The site on the DUF4145 domain-containing protein from Staphylococcaceae posed a problem of mixed chemistry. Its helices presented leucine and isoleucine side chains among glutamine, serine, histidine and basic residues, so a binder had to cover nonpolar surface without stranding the polar groups beside it. All structures and outcomes here were computed rather than measured, and however reasonable they look, they remain predictions.

Target sequence: MDNEKPMPETLFEYPSEIDKISKEFNNIITQSSNAEDLGYDHLAGIGYRKAIEFLVKDYLIEFKNEDRDSISSKLLSQCIKSIDDERIQNLAKAASWIGNDETHYIRKHIDKDIQDLKSFLHTLTSLVSFEIQISKAEDFINNN

Starting minibinder, 78 residues: MSAKELIDFFSRFGEERGASREFVENLRKYIQERGKKGKITIDDLIEMVDEFMDEDDEGSVDLADLLLRLVLDLVAER

Folding the sequences together gives this model.
Amino acid sequence: MDNEKPMPETLFEYPSEIDKISKEFNNIITQSSNAEDLGYDHLAGIGYRKAIEFLVKDYLIEFKNEDRDSISSKLLSQCIKSIDDERIQNLAKAASWIGNDETHYIRKHIDKDIQDLKSFLHTLTSLVSFEIQISKAEDFINNN
Amino acid sequence: MSAKELIDFFSRFGEERGASREFVENLRKYIQERGKKGKITIDDLIEMVDEFMDEDDEGSVDLADLLLRLVLDLVAER
């Protein structure tokens, strides 16, 4: 069964730069898309919510060079508050808030909530990818 | 899926990840109680994910992640 998981037909697409900083994000997105394809929308939504946490924590650890043990032990809300880029911080906050509403008191529109969550998550990956690309350009300028 | 299969899987993951023994034992007891009433269904496992993801214990975060990944993998193998 190792390395034989089916790829989802409707794979959640995101920039390849994200794979370089978060393998956990790649894994959970693939699993969540599989669950969604099989009709387990609630489970898939939980998985996409967890993907936000992996992305935020691995961004801080791998891109911002924060301490892994420190970041791994923090609540997601604490990690989000420490993000320097206000656009990334606000988007991560919005995405995590939608996931909370789905599990607590606004669950009557699960299909709609999962699509909104995926939209915010997609945008978040794009912003993180842009920051990675900008950093590469800055490194190129500073090293030449 | 049988309670024994799930318990064996969690015993291995708990050891590998250094998860809290109390958390793993509570999960094992939960699986055993559900198993007494018949086979454990996918819906049962999803309910377990919801219950363990709501806990605010720092030791439970890693085990809740493991439970989520286990359930996602089991769904994919159907």

The starting design met the target mainly through helices 3 and 4. On helix 3, I42, I46 and V49 rested against target Y40, L43 and I46, respectively, and D50 hydrogen-bonded to target H42. Helix 4 supplied nonpolar contacts through L68, V71, L72 and V75, and polar ones through D65, R69 and D73. Each mutant was made from the incumbent, the best design up to that point, and compared with it. Residues not labelled as the target's belong to the binder.

With V49F and R69H in place, the target was predicted to be engaged far worse than by the incumbent. V49 on helix 3 had lain against target I46, while R69 on helix 4 had formed a salt bridge with target E24 and leaned on target F54. The mutant could not be placed reliably, so its contacts were unknown. Phenylalanine may have crowded the space that valine filled, but its effect could not be separated from that of the histidine.

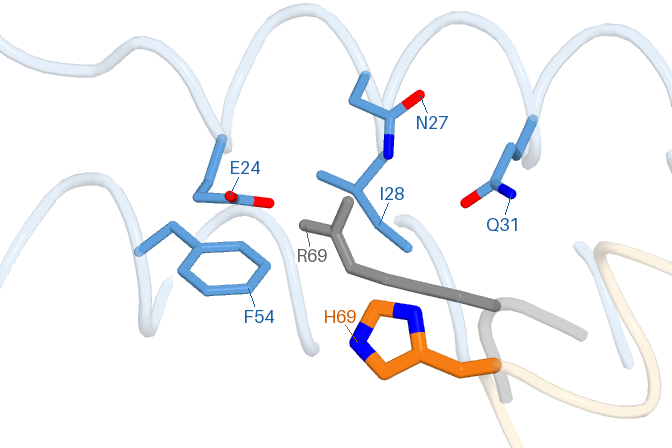
R69H near target E24, Q31 and F54, with the old side chain in gray, the new one in orange and target residues in blue. These views use one predicted model apiece and draw its polar contacts as dashes; the discussion ignores those that don't recur across predictions.

On introducing A3Q, R69P, V71A and D73E, modelled binding suffered greatly. A3 on helix 1 had made no lasting contact. The other replacements all fell on helix 4, where R69 had paired with target E24, V71 had touched target L43 and D73 had hydrogen-bonded to target Q31. No dependable complex emerged. Proline can strain a helix and alanine covers less surface than valine, but the loss could not be assigned to any one replacement.

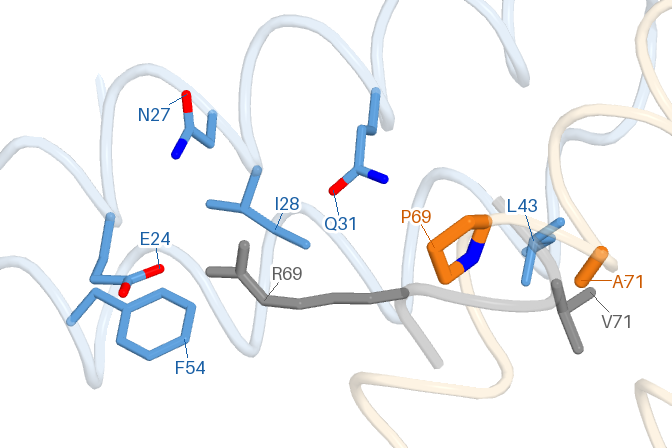
R69P and V71A, laid onto the incumbent's pose, near target E24, Q31, L43 and F54.

D50F and L72K, applied together, yielded a much looser predicted binder. D50 had hydrogen-bonded to target H42, and L72 had sat against target Q31 and L43. The mutant's position on the target was uncertain. Either replacement could have been responsible, since phenylalanine cannot keep the aspartate's hydrogen bond and lysine would bring a charge up to the target's leucine.

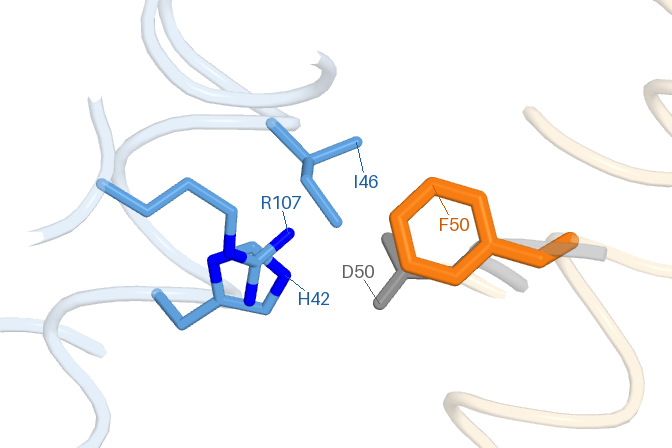
D50F, superimposed on the incumbent's pose, beside target H42, I46 and R107.

Against the incumbent, the mutant carrying I42V and V75P was computed to be far weaker. I42 on helix 3 and V75 on helix 4 had both pressed against target Y40, and no trustworthy arrangement was found once they were changed. Shortening one side chain and putting proline into the other helix may have disturbed the seat for that aromatic ring.

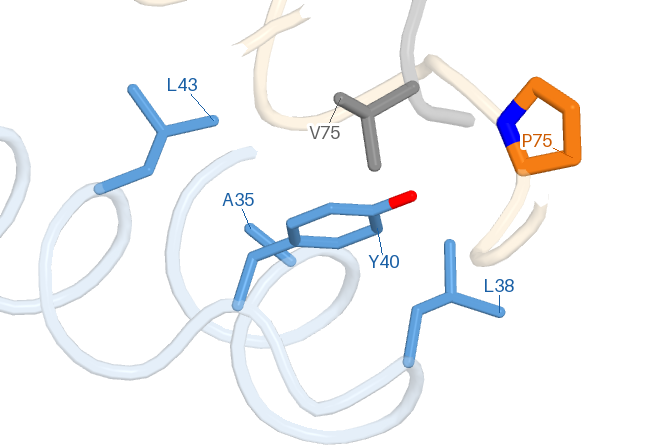
V75P, overlaid on the incumbent's pose, near target A35, L38, Y40 and L43.

The predicted affinity conferred by V49I, D50S, L68V and R78N trailed that of the incumbent by a wide margin. V49 and L68 had shared target I46, with L68 also reaching target I28 and K50. D50 and the terminal R78 had hydrogen-bonded to target H42 and Y40, respectively. The new contacts could not be established. All the replacements except V49I shortened a side chain, so lost reach was one plausible cause.

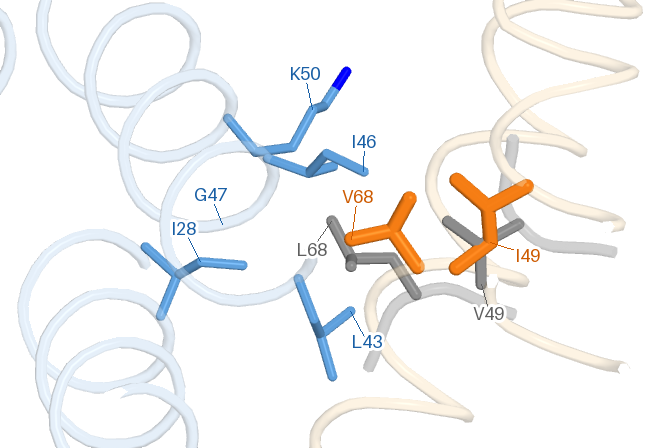
L68V and V49I with target I28, L43, I46 and K50.

The consequence of D65W for complex formation was a predicted loss. D65 on helix 4 had lain against target K50 and formed a salt bridge with it, whereas the mutant had no well-defined binding position. As a lone replacement, this one could be blamed directly, though the cause might have been the missing negative charge, the bulk of the indole, or both.

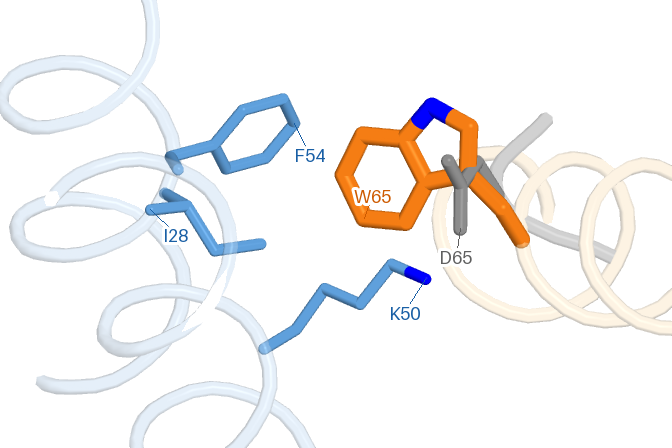
D65W beside target I28, K50 and F54.

With D65N and L72T, the modelled binder engaged the target far less well than the incumbent did. D65 had paired with target K50, and L72 had covered target Q31 and L43. Asparagine kept roughly the aspartate's shape without its charge, while threonine was shorter and more polar than leucine. The mutant could not be located with confidence, but weakening an ionic and a nonpolar contact together would account for the result.

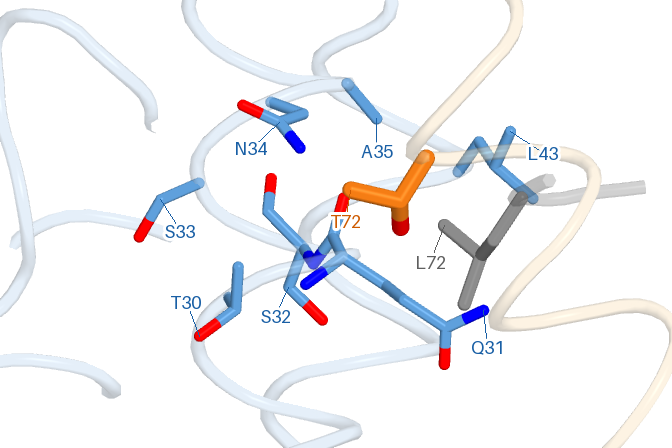
L72T, laid onto the incumbent's pose, near target Q31, S32, A35 and L43.

For R69A, V71A, L72F and D73E, predicted binding was essentially unaffected, and the incumbent stayed. F72 kept the leucine's contacts with target Q31 and L43 and extended to target I28, S32, A35 and G47. A71 still reached target L43. However, A69 gave up target E24 and F54, E73 lost the hydrogen bond to target Q31, and D65 no longer lay closely against target K50. Gains around the ring may have offset these losses.

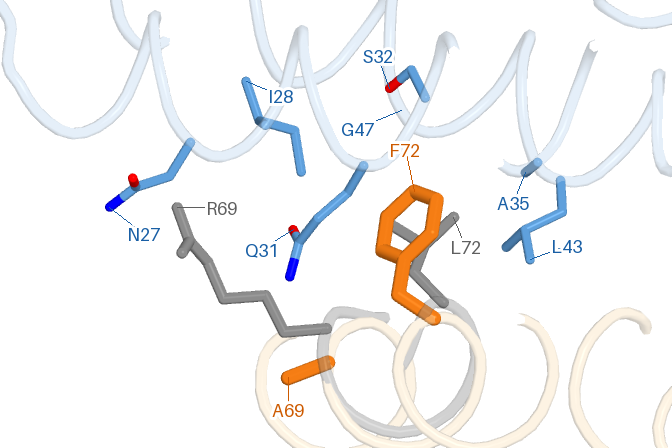
L72F and R69A with target I28, Q31, S32, A35, L43 and G47.

L68W and R78I produced a binder expected to hold the target more loosely. L68 had fitted among target I28, I46 and K50, and R78 had hydrogen-bonded to target Y40. No credible placement was obtained for the mutant. Tryptophan may have been too large for the leucine's space, and an isoleucine side chain offered the tyrosine no polar partner.

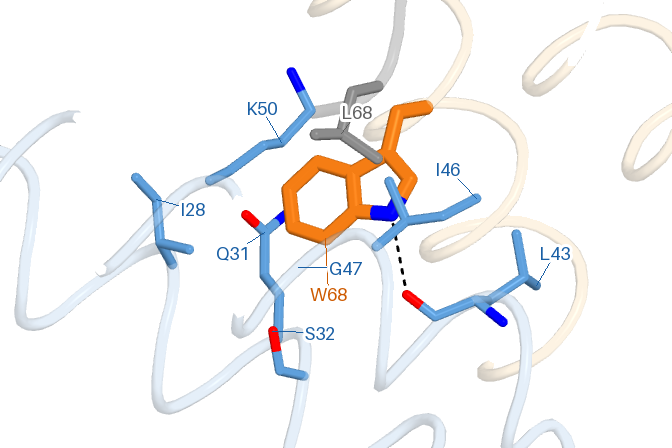
L68W among target I28, L43, I46 and K50.

Set against the incumbent, E77A was about equivalent in predicted binding and was not kept. E77 on helix 4 had no persistent partner, and A77 only grazed target K5. This side chain appeared to contribute little to the interface.

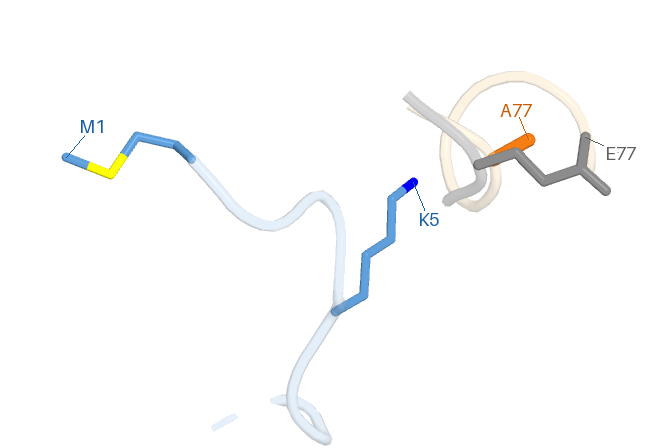
E77A near target M1 and K5.

The computed affinity with D56R and L68F fell short of the incumbent's. D56, in a loop, had only brushed target L75, whereas L68 had been seated against target I28, I46 and K50. The mutant's contacts were unresolved. An aromatic residue at position 68 had again accompanied a loss, which suggested limited room, although the charge reversal in the loop could also have mattered.

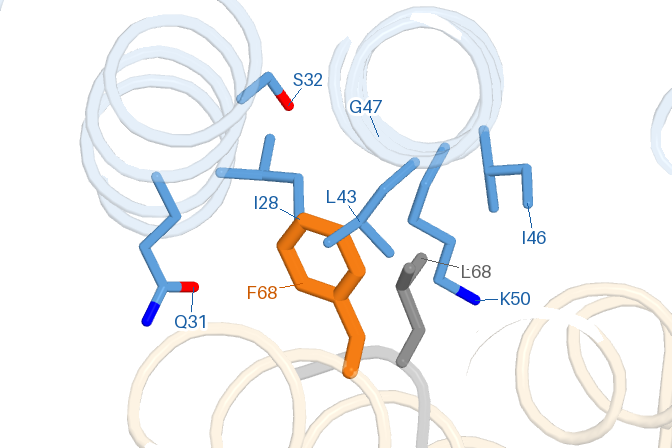
L68F among target I28, L43, I46 and K50.

V61R and R69P made no real difference to predicted complex formation, so the incumbent stood. On helix 4, position 61 exchanged a glancing contact with target K50 for one with target L75. P69 lost target E24 and F54 and merely skimmed target Q31, and D65 stopped resting on target K50. The R69 salt bridge thus looked dispensable, and proline here could not by itself explain the earlier large loss involving R69P.

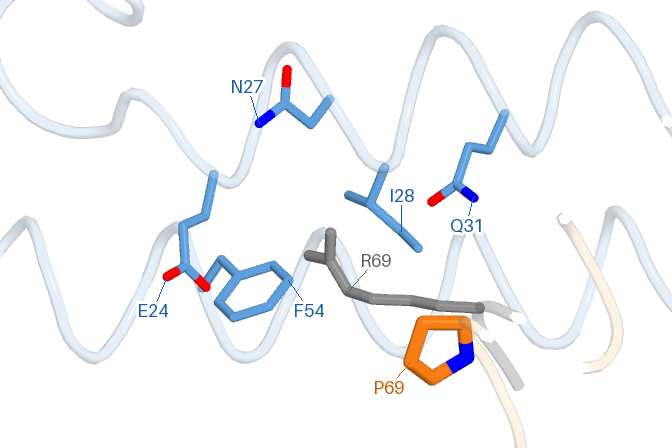
R69P near target E24, I28, Q31 and F54.

With D56F and E77L in place, predicted engagement of the target was worse than the incumbent's. D56 had made only slight contact with target L75, and E77 had made none that lasted, yet the mutant could not be positioned reliably. Both replacements exchanged an acid for a hydrophobic side chain, but the contacts did not explain the outcome.

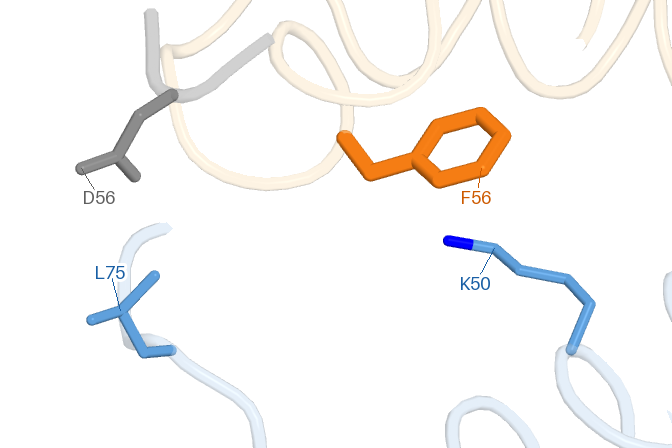
D56F, superimposed on the incumbent's pose, near target K50 and L75.

On introducing D54R and L72F, modelled binding improved, and this mutant became the incumbent. F72 again spread beyond target Q31 and L43 to target I28, S32, A35 and G47, where small residues plausibly left room for a flat ring. On helix 3, D54 had lacked a steady partner, whereas R54 lay against target R107 despite their like charges. R69 lost target E24 and F54, and D65 lost its close packing with target K50. The ring seemed the likelier source of the gain, though it was never tested alone.

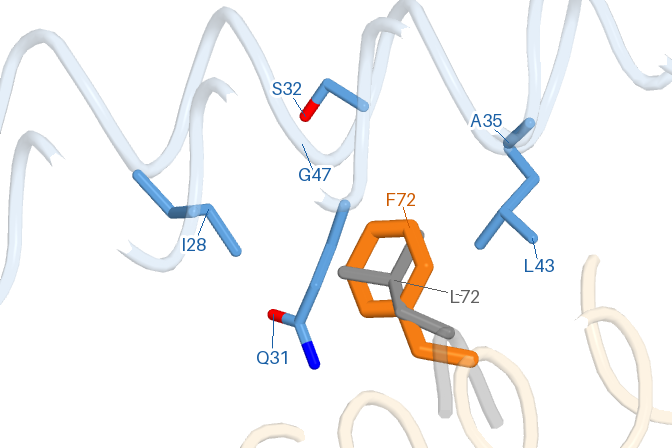
L72F with target I28, Q31, S32, A35, L43 and G47.

V61R and R78Q, applied to this new incumbent, yielded a tighter predicted binder, and both were carried forward. By then neither V61 nor R78 held a stable contact. R61 only brushed target L75, but Q78 rested on target Y40 and hydrogen-bonded to it. Those contacts pointed to glutamine, whose amide suits a tyrosine hydroxyl, without excluding a contribution from R61.

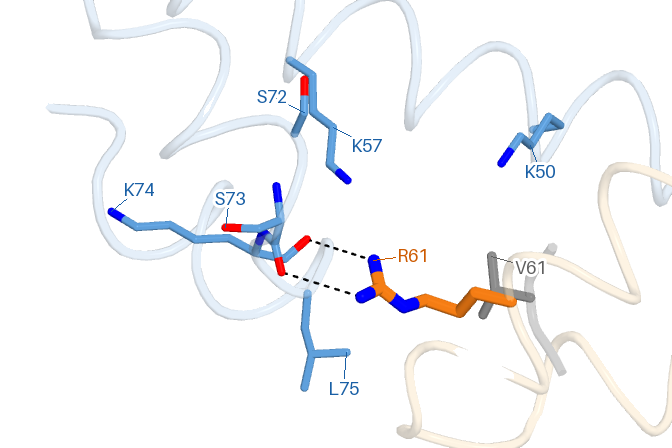
V61R near target K50, K57 and L75.

Compared with the incumbent, the mutant bearing R54M and F72Y was predicted to be weaker and was set aside. R54, which now leaned on target H104, became a methionine with no regular partner. Y72 kept target I28, Q31 and L43 and hydrogen-bonded to target S32, but lost target A35. The new bond may not have repaid the cost of burying a hydroxyl, or the loss may have come from position 54.

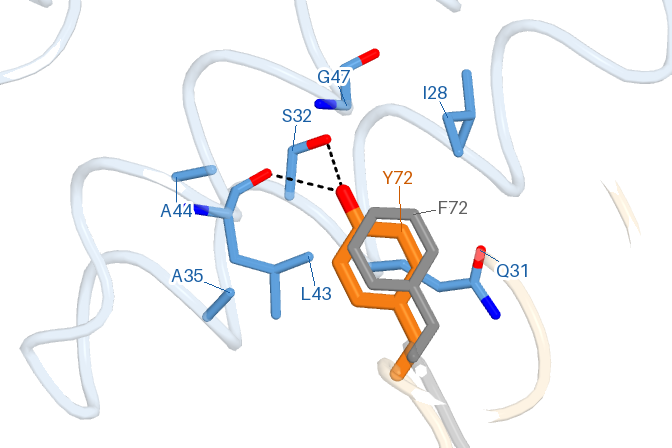
F72Y with target I28, Q31, S32, A35 and L43.

The predicted affinity conferred by D43E, I46A, D50E and V71A exceeded that of the incumbent, and all were kept. On helix 3, D43 had scarcely reached target Y40, whereas E43 lay against target H42 and hydrogen-bonded to it. E50 retained the bond to that histidine while adding contact with target I46 and a salt bridge to target R49. A46 still touched target H42 and L43, and A71 still met target L43. Elsewhere, V75 moved from target L43 to target A35, and M53 left target I46. Longer acids and smaller nonpolar residues may together have let the helices settle more favorably.

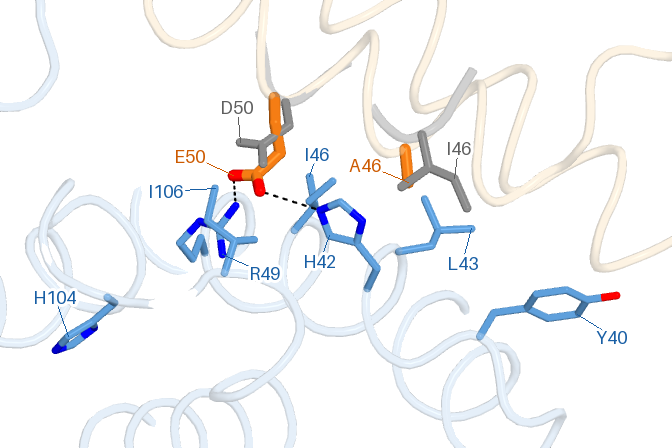
D50E and I46A with target Y40, H42, L43, I46 and R49.

The consequence of G59L for complex formation was a predicted gain, and it was retained. Neither glycine nor leucine at this helix 4 position made lasting contact with the target, so the contacts offered no explanation. Leucine favors a helix more than glycine does and may have steadied the binder itself.

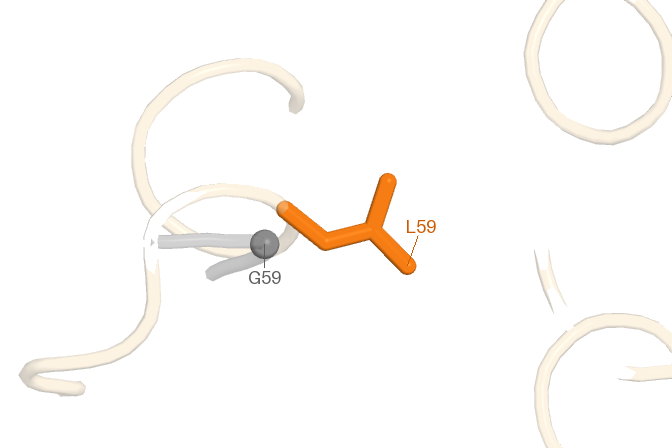
G59L on the binder, with no target residue close enough to be drawn.

That mutant was the best design overall, with a confidently modelled interface and far better predicted binding than the start. It carried D43E, I46A, D50E, D54R, G59L, V61R, V71A, L72F and R78Q.

Final sequence: MSAKELIDFFSRFGEERGASREFVENLRKYIQERGKKGKITIEDLAEMVEEFMREDDELSRDLADLLLRLAFDLVAEQ

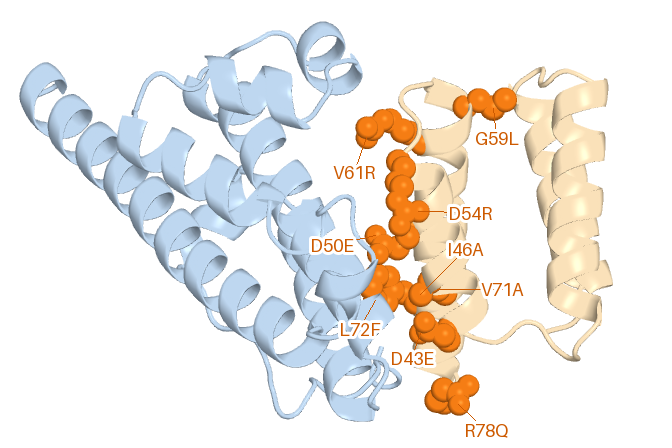
The whole final complex, with the target in pale blue, the binder in pale orange and side chains that differ from the start as orange spheres.

Taken together, the predictions favored a nonpolar center with side chains sized to their positions. Phenylalanine at 72 covered target I28, Q31, S32, A35, L43 and G47. Leucine at 68 and valine at 49 sat against target I46, while alanines at 46 and 71 sufficed against target L43. Around this center they favored acids: glutamates at 43 and 50 for target H42, with E50 also bridging to target R49 and R107 in the final model, and aspartate at 65 for target K50. Target Y40 was held by the aliphatic I42 and V75 and a hydrogen-bonding glutamine at 78. Leucine was preferred to glycine at 59, without direct contact, and the R69 salt bridge was not needed.

The predictions disfavored tryptophan at 65. They also went against mutants with a neutral amide at 65, lysine, threonine or tyrosine at 72, aromatics or valine at 68, larger residues at 49, no acid at 50, or proline at 75. These latter replacements always came with others, so each remained only a tentative choice to avoid.